Antibody Fv variants against a DUF4286 family protein

The target is a DUF4286 family protein from Porphyromonas gingivalis: MVLYNITWVTEAAVEETLIDYLRSTFIPSVVSDGSMHSPALHRIEKGAQEEGVSLALHFFADQSTDIDEYWCGPGAKHIATLIGKFGNRVMGFATTMRRIEL

The starting Fv, numbered sequentially along each chain: VH: DVKLVESGGGLVKLGGSLKLSCAASGFNFKLYLQSWVRQTPEKRLELVAVISMSGSTTYYPDTVKGRFTISRDNAQNTLYLQMSSLKSEDTALYYCARASLFHFFSIDYWGQGTTLTVSS VL: DVVMTQTPLSLPVSLGDQASISCRSSQSLLDSDGNNFLHWYLQKPGQSPKLLIYKVSILASGVPDRFSGSGSGTDFTLKISRVEAEDLGVYFCSQSEERPYTFGGGTKLEIK

Predicted starting complex, target first:
Amino acid sequence: MVLYNITWVTEAAVEETLIDYLRSTFIPSVVSDGSMHSPALHRIEKGAQEEGVSLALHFFADQSTDIDEYWCGPGAKHIATLIGKFGNRVMGFATTMRRIEL
Amino acid sequence: DVKLVESGGGLVKLGGSLKLSCAASGFNFKLYLQSWVRQTPEKRLELVAVISMSGSTTYYPDTVKGRFTISRDNAQNTLYLQMSSLKSEDTALYYCARASLFHFFSIDYWGQGTTLTVSS
Amino acid sequence: DVVMTQTPLSLPVSLGDQASISCRSSQSLLDSDGNNFLHWYLQKPGQSPKLLIYKVSILASGVPDRFSGSGSGTDFTLKISRVEAEDLGVYFCSQSEERPYTFGGGTKLEIK
């Protein structure tokens, strides 16, 4: 079980619009493609001196190779559409994590 | 700071072999696609190899397919290019190049390059 | 392979001029979702290329807003509203829609 996290970084003025888009369009599109499941979205808490907004969007996949194939294929198109809507006011980067059983 | 530092370039005879290395630092290497791009003496840019984040998928243009092999070591943050059956057309400056899904496979960071010269 | 053709090959300018560089692809770069995977790089003298614009019109971090990109399908344009000395060098377009990803031949922006 592998967790794929996309951290979205944006300005405070853009946050609500980005969350609405993630909820209504991006997340449903990714889940309906069938390779990613169990989405979760969190705001990353920041210190008083930190600016901007960071959102953590999580998906699970069964294997790392599923992540490569999906995000280099159909997933890339969904990211391209999101970035096309928000321009350089939204940046993204990804982190892959392996689940450790407790 | 993001750094990509190529090494292993040099002078090689026709039909020879050479392995290039690229040391990556300042970012989470395993989360990026990596590639090799060469700049010919005529200043043309040519992609010569791409490798996926986990290393599971590679691709090459026909000009180098079967002669070049890209690989990566995510534990050592290192990218490699094994070249064989070298031709005079392979003479170029070879860049280690980071590609980002979030820049739609454009190259968002280039190393300084290492020079390969193929002589008769 | 998708052939990327840039015009002009050389563009002499005076500082402060507007500049325009054309890039044409041998086939449409427009995907089924309406995206064009077309990018621009600047190689300043003695330096490695650097990403300038990605996905037609999105400025890379730190790129001043005097740069703009436009176009769709097969025809794309990079514009500089007011050329500064730091803008001199060779501009390359590239596509990442179809493998192998390919580059234009370059356009040299230089002082008259």
């Amino acid at each position: 079980m592998v967790l794929y996290n996309i951290t979205w970084v944006t300005e405070a003025a853009v946050e609500e619009t980005l969350i609405d888009y993630l909820r209504s369009t991006f997340i449903p599109s990714v889940v309906s493609d069938g390779s990613m499941h169990s989405p979760a979205l969190h705001r990353i808490e920041k210190g008083a001196q930190e600016e901007g907004v960071s959102l953590a969007l999580h998906f699970f996949a069964d294997q790392s190779t599923d992540i490569d194939e999906y995000w280099c294929g159909p997933g890339a198109k969904h990211i391209a559409t999101l970035i096309g809507k928000f321009g350089n006011r939204v940046m993204g980067f990804a982190t892959t994590m392996r689940r450790i059983e407790l | 700071d993001v750094k990509l530092v190529e090494s292993g370039g040099g002078l090689v005879k026709l039909g020879g072999s050479l392995k290039l290395s690229c040391a990556a630092s300042g970012f989470n290497f395993k989360l990026y696609l990596q590639s090799w791009v060469r700049q010919t003496p005529e200043k043309r840019l040519e992609l010569v190899a791409v490798i996926s984040m986990s290393g599971s998928t590679t691709y090459y243009p026909d000009t180098v397919k079967g002669r070049f092999t890209i690989s990566r070591d995510n534990a050592q943050n290192t990218l490699y290019l094994q070249m064989s059956s070298l031709k005079s057309e392979d003479t170029a400056l070879y860049y280690c190049a980071r590609a980002s899904l979030f820049h739609f496979f454009s190259i968002d960071y280039w190393g300084q390059g290492t020079t390969l010269t193929v002589s008769s | 392979d998708v052939v990327m053709t840039q015009t002009p090959l050389s563009l002499p300018v005076s500082l402060g001029d507007q500049a325009s560089i054309s890039c044409r692809s041998s086939q449409s770069l427009l995907d089924s979702d309406g995206n064009n995977f077309l990018h621009w790089y600047l190689q300043k003298p003695g330096q490695s290329p650097k990403l300038l614009i990605y996905k037609v019109s999105i400025l890379a971090s730190g790129v001043p807003d005097r740069f703009s990109g436009s176009g769709s399908g097969t025809d794309f344009t990079l514009k500089i509203s007011r050329v500064e000395a730091e803008d001199l060098g060779v501009y390359f377009c590239s596509q990442s829609e179809e493998r192998p990803y390919t580059f234009g031949g370059g356009t040299k922006l230089e002082i008259k």

All structures and binding effects here are computed, and none has been measured.

Q: Light-chain Asp33 only grazes target Lys77 and Thr81. What is D33W likely to do to binding?

A: Likely enhance it, so this variant becomes the parent sequence. Trp33 lies against target Lys77 and His78, its broad ring probably covering helix surface that aspartate could hardly reach.

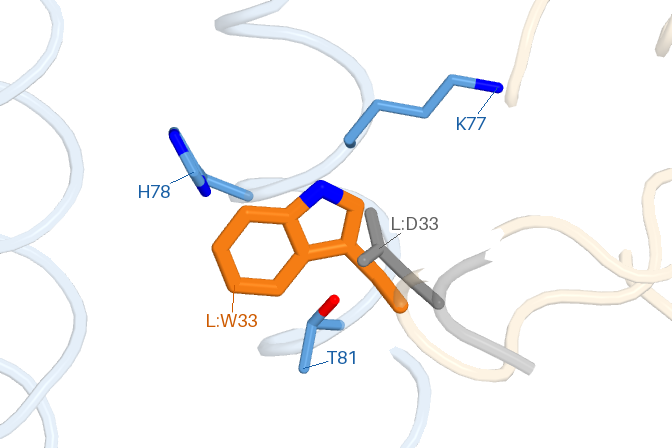
Light-chain D33W, old side chain gray and new orange, with target Lys77, His78 and Thr81 in blue. Only one of the repeated predictions is pictured each time, with dashes for its possible hydrogen bonds; a bond that most other predictions lack is treated as absent in the text.

Q: Heavy-chain Phe102 nestles among target Ile6, Trp8, Ile79, Gly92, Phe93 and Ala94. How does F102L affect recognition?

A: Predicted recognition suffers greatly, and Phe102 stays. The variant cannot be placed reliably on the target. Leucine may be too small for this hydrophobic site between strands and helix.

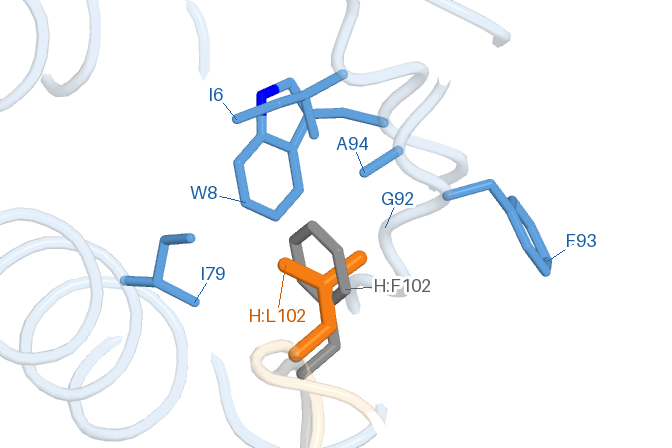
Heavy-chain F102L with target Ile6, Trp8, Ile79 and Phe93.

Q: Heavy-chain Leu31 brushes target Ala94 and Thr95, while heavy-chain Ser52 hydrogen-bonds to target Asp68. What happens to binding with L31R/S52R?

A: Predicted binding decreases sharply, and both replacements are dropped. No dependable bound structure emerges. Arginine might crowd either site, but the effects cannot be separated.

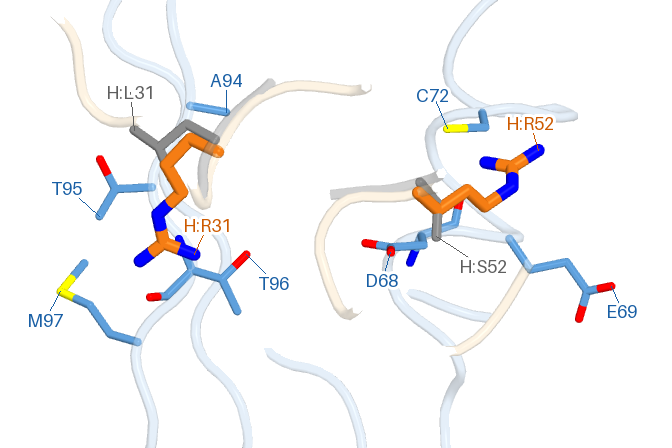
Heavy-chain L31R/S52R overlaid on the parent's pose, with target Asp68, Ala94 and Thr95.

Q: Heavy-chain Leu31 skims target Ala94 and Thr95, heavy-chain Leu101 contacts target Trp71, Ala76 and Ile79, and light-chain Ile58 grazes target Ile83 and Asn88. Is heavy-chain L31I/L101W with light-chain I58L bad news for binding?

A: Yes, modelled binding suffers badly, and the parent sequence stands. The binding geometry is uncertain. Bulky tryptophan is the likeliest culprit, though it is not tested alone.

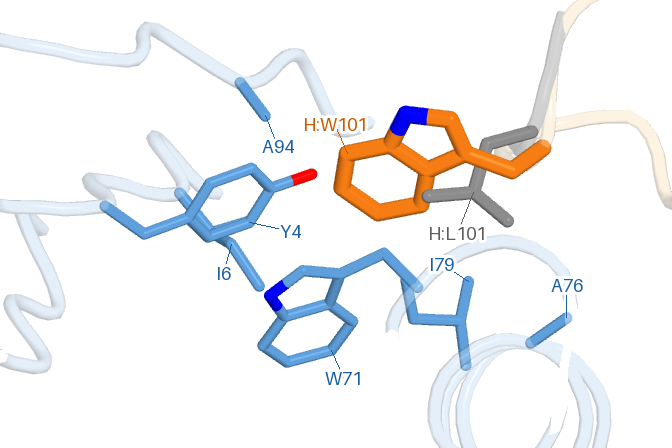
Heavy-chain L101W overlaid on the parent's pose, with target Trp71, Ala76 and Ile79.

Q: Heavy-chain Phe104 rests on target Ile79, Ala80 and Ile83, and light-chain Leu59 just reaches target Asn88. If the parent sequence acquires heavy-chain F104L and light-chain L59R, which way does binding move?

A: Far upward, most likely, and both are kept. Leu104 retains only target Ala80, Arg59 hydrogen-bonds through its backbone to target Asn88, and light-chain Lys55 meets target Gly84. The smaller leucine may let the light chain settle closer, but either replacement could be responsible.

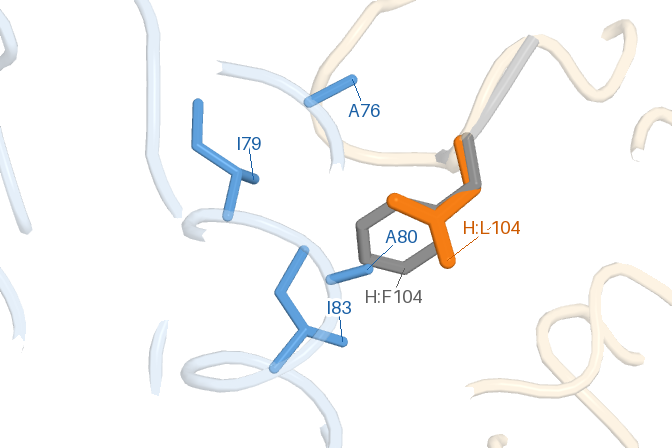
Heavy-chain F104L with target Ile79, Ala80 and Ile83.

Q: Heavy-chain Lys30 has no lasting target contact, and neighbouring Leu31 only brushes target Ala94 and Thr95. Is complex formation favoured or disfavoured by K30H/L31N?

A: Favoured in the prediction, and both carry forward. Asn31 hydrogen-bonds to the backbone of target Ala94 and Thr96 and to the Thr96 side chain, which suggests that its amide suits this strand's exposed polar groups. His30 merely grazes target Thr96.

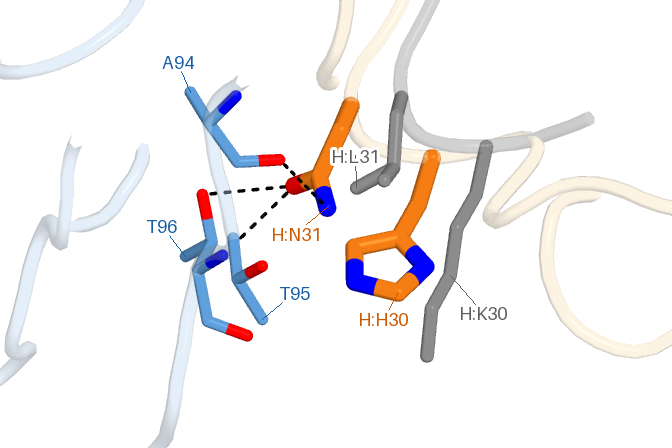
Heavy-chain K30H/L31N with target Ala94, Thr95 and Thr96.

Q: Heavy-chain Asn28 skims target Thr95, light-chain Asp31 forms a salt bridge with target Lys77, and light-chain Asn35 contacts target Ala80 and hydrogen-bonds to Thr81. What is heavy-chain N28D with light-chain D31I/N35S likely to do to binding?

A: Likely very little, so the parent sequence stays. The Thr81 bond disappears, as do the Lys77 bridges from light-chain Asp31 and Glu97. New packing between heavy-chain Leu104 and target Ile83 may compensate.

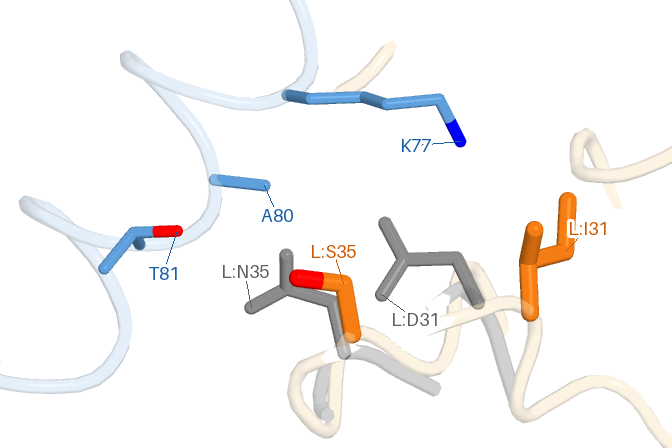
Light-chain D31I/N35S with target Lys77, Ala80 and Thr81.

Q: Heavy-chain Asn31 hydrogen-bonds to target Ala94 and Thr96, and heavy-chain Phe105 covers target Cys72 and Ala76. How does N31R/F105V affect recognition?

A: Computed recognition suffers severely, and the variant is discarded. Arg31 leans on target Phe93 without the strand hydrogen bonds, while Val105 makes no stable contact. Either loss could explain the drop.

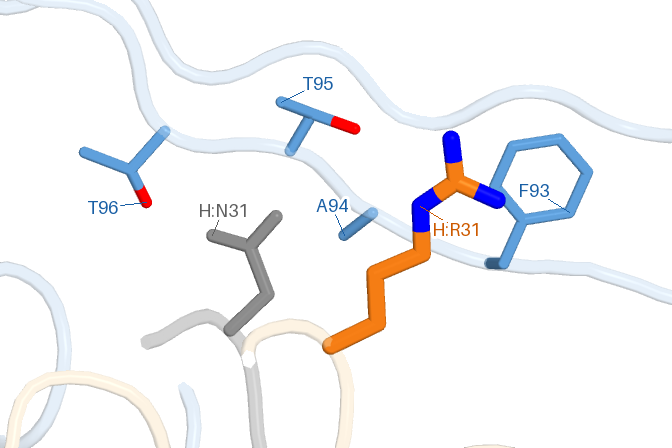
Heavy-chain N31R with target Phe93, Ala94, Thr95 and Thr96.

Q: Heavy-chain Leu101 contacts target Trp71, Ala76 and Ile79, light-chain Phe37 rests on target Ala80, and light-chain Arg59 now only grazes target Asn88. What happens with heavy-chain L101Y and light-chain F37L/R59S?

A: Predicted binding decreases, and none is kept. Tyr101 meets target Trp71 and Cys72, Leu37 scarcely reaches target Ala80, and the Ser59 backbone bonds to target Asn88. Heavy-chain Asn31, Leu33 and Met53 lose contacts, perhaps because tyrosine nudges their loops aside.

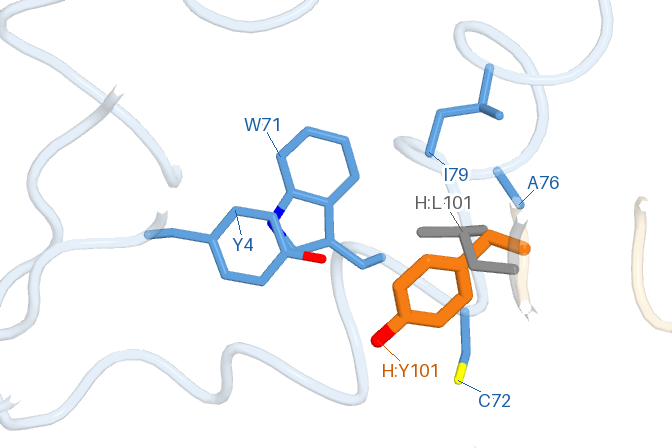
Heavy-chain L101Y with target Trp71, Cys72, Ala76 and Ile79.

Q: Heavy-chain Phe105 covers target Cys72 and Ala76, and light-chain Glu97 forms a salt bridge with target Lys77. Is heavy-chain F105Y with light-chain E97D bad news for binding?

A: No, the prediction is roughly neutral, and the parent sequence remains. Tyr105 lies against target Trp71 and Cys72 and hydrogen-bonds to the Trp71 backbone, possibly offsetting the bridge lost by the shorter Asp97.

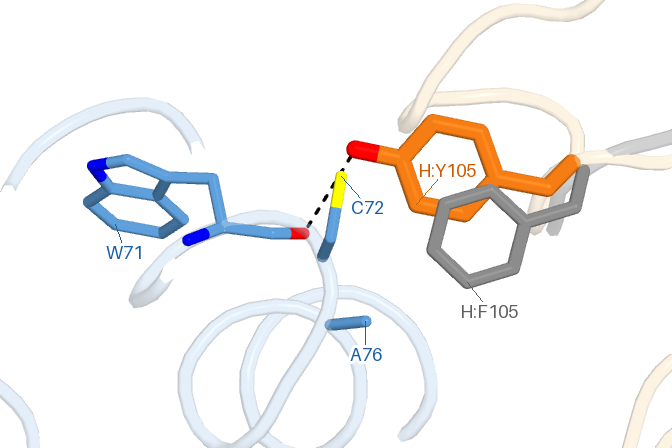
Heavy-chain F105Y with target Trp71, Cys72 and Ala76.

Q: Heavy-chain Thr57 and Thr58 lack persistent contacts, while heavy-chain Leu101 touches target Trp71, Ala76 and Ile79. If the parent sequence acquires T57K/T58I/L101I, which way does binding move?

A: Upward, most likely, and all three are adopted. Lys57 lies along target Asp68 and forms a salt bridge with target Glu69. Ile58 has no regular partner and Ile101 keeps only target Trp71, so charge pairing with this acidic patch is a plausible, unisolated cause.

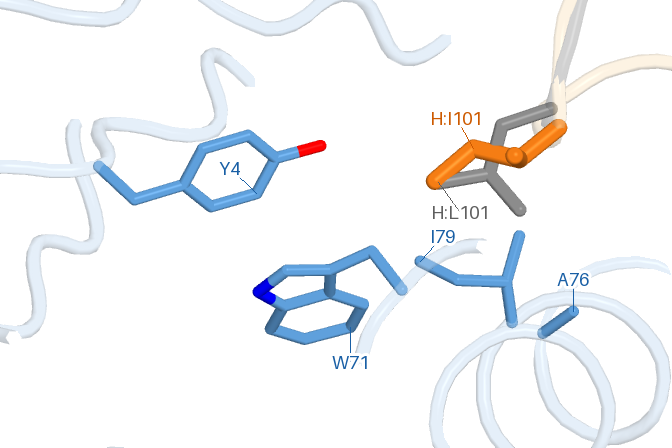
Heavy-chain L101I with target Trp71, Ala76 and Ile79.

Q: Heavy-chain Ser54 hydrogen-bonds to target Asp68 through both backbone and side chain. How does S54A affect recognition?

A: Modelled recognition looks essentially the same, and serine stays. Ala54 keeps the backbone bond and touches target Ser64. New backbone bonds from heavy-chain Gly55 and Ser56 to target Asp68 may make up for the missing hydroxyl.

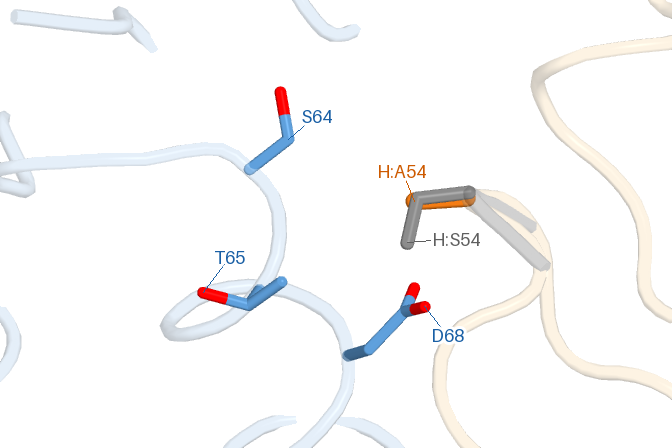
Heavy-chain S54A with target Ser64, Thr65 and Asp68.

Q: Heavy-chain Ser56 touches target Thr65 and hydrogen-bonds to Asp68, heavy-chain Leu104 contacts target Ala80, and light-chain Glu97 pairs with target Lys77. Is complex formation favoured or disfavoured by heavy-chain S56T/L104F with light-chain E97D?

A: Disfavoured in the computation, so none is retained. Thr56 preserves serine's contacts and Phe104 regains target Ile79 and Ile83. However, Asp97 loses its bridge, and light-chain Asn35 and Lys55 release target Thr81 and Gly84, suggesting a poorer light-chain fit.

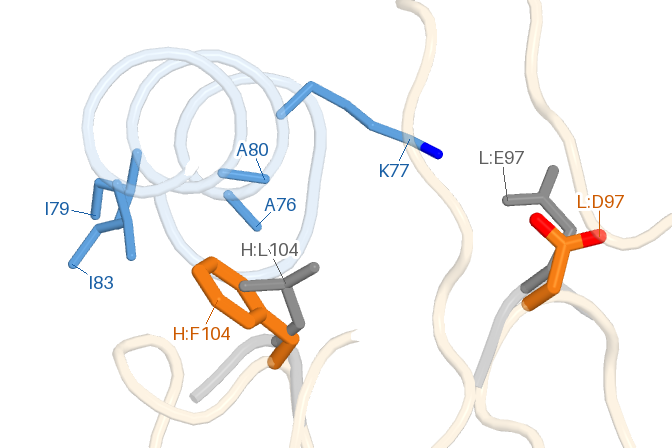
Heavy-chain L104F and light-chain E97D with target Lys77, Ile79, Ala80 and Ile83.

Q: Heavy-chain Met53 lies across target Asp68 and Cys72. What is M53L likely to do to binding?

A: Likely diminish it, so methionine stays. Leu53 only skims those residues, and heavy-chain Ser52 loses its packing against target Asp68. Branched leucine probably lacks methionine's flexible reach.

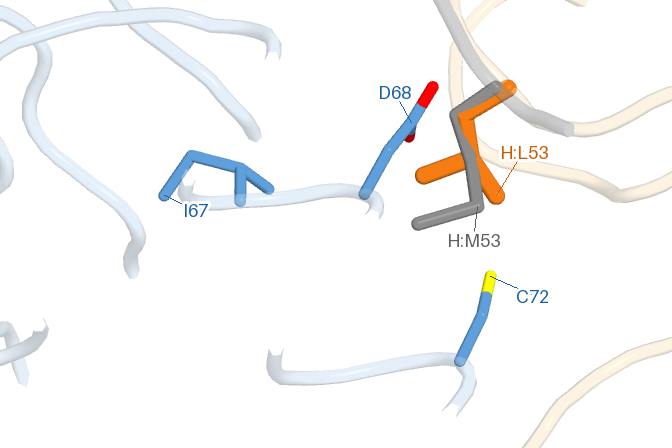
Heavy-chain M53L with target Ile67, Asp68 and Cys72.

Q: Heavy-chain Ser56 touches target Thr65 and bonds to Asp68, while light-chain Asp31 pairs with target Lys77. How does heavy-chain S56E with light-chain D31N affect recognition?

A: Predicted recognition suffers, and neither is kept. Glu56 still touches target Thr65 but loses the hydrogen bond, Asn31 makes no salt bridge, and light-chain Asn35 releases target Thr81. Since an earlier variant tolerates similar light-chain losses, repulsion between Glu56 and target Asp68 seems the likelier cause.

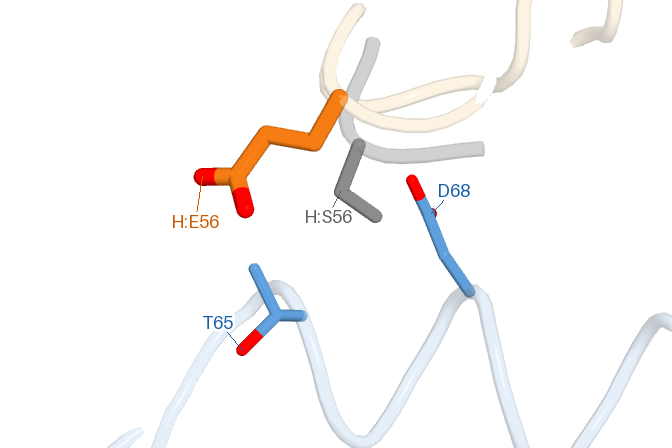
Heavy-chain S56E with target Thr65 and Asp68.

The best design carries heavy-chain K30H/L31N/T57K/T58I/L101I/F104L and light-chain D33W/L59R. Its interface is confidently modelled, and it is predicted to bind far better than the starting Fv: VH: DVKLVESGGGLVKLGGSLKLSCAASGFNFHNYLQSWVRQTPEKRLELVAVISMSGSKIYYPDTVKGRFTISRDNAQNTLYLQMSSLKSEDTALYYCARASIFHLFSIDYWGQGTTLTVSS VL: DVVMTQTPLSLPVSLGDQASISCRSSQSLLDSWGNNFLHWYLQKPGQSPKLLIYKVSIRASGVPDRFSGSGSGTDFTLKISRVEAEDLGVYFCSQSEERPYTFGGGTKLEIK

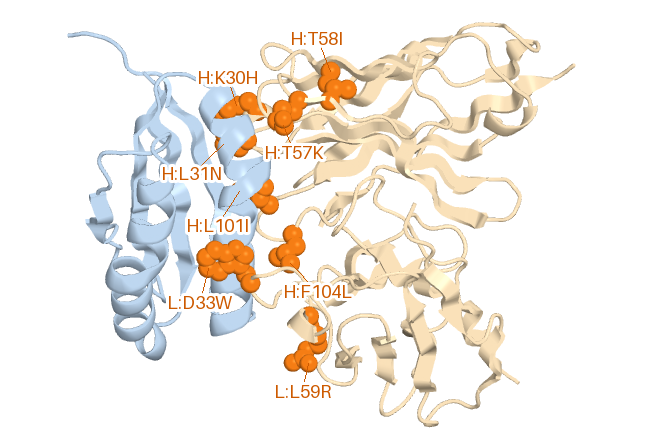
The final complex, target pale blue and binder pale orange, with side chains that differ from the start as orange spheres.

The predictions favour a hydrophobic centre on the heavy chain: Phe102 between the target's strands and helix, flexible Met53 and an aromatic residue at 105 against target Cys72, and modest aliphatic side chains at 101 and 104. Around it they favour heavy-chain Asn31 bonding to the target strand, small residues at heavy-chain 52, 54 and 56 beside target Asp68, heavy-chain Lys57 near target Glu69, and light-chain Trp33 over target Lys77 and His78.

They argue against leucine at heavy-chain 53 or 102. Less certainly, because these replacements come in groups, they also disfavour heavy-chain arginine at 31 or 52, glutamate at 56, aromatic rings at 101 or 104, and valine at 105.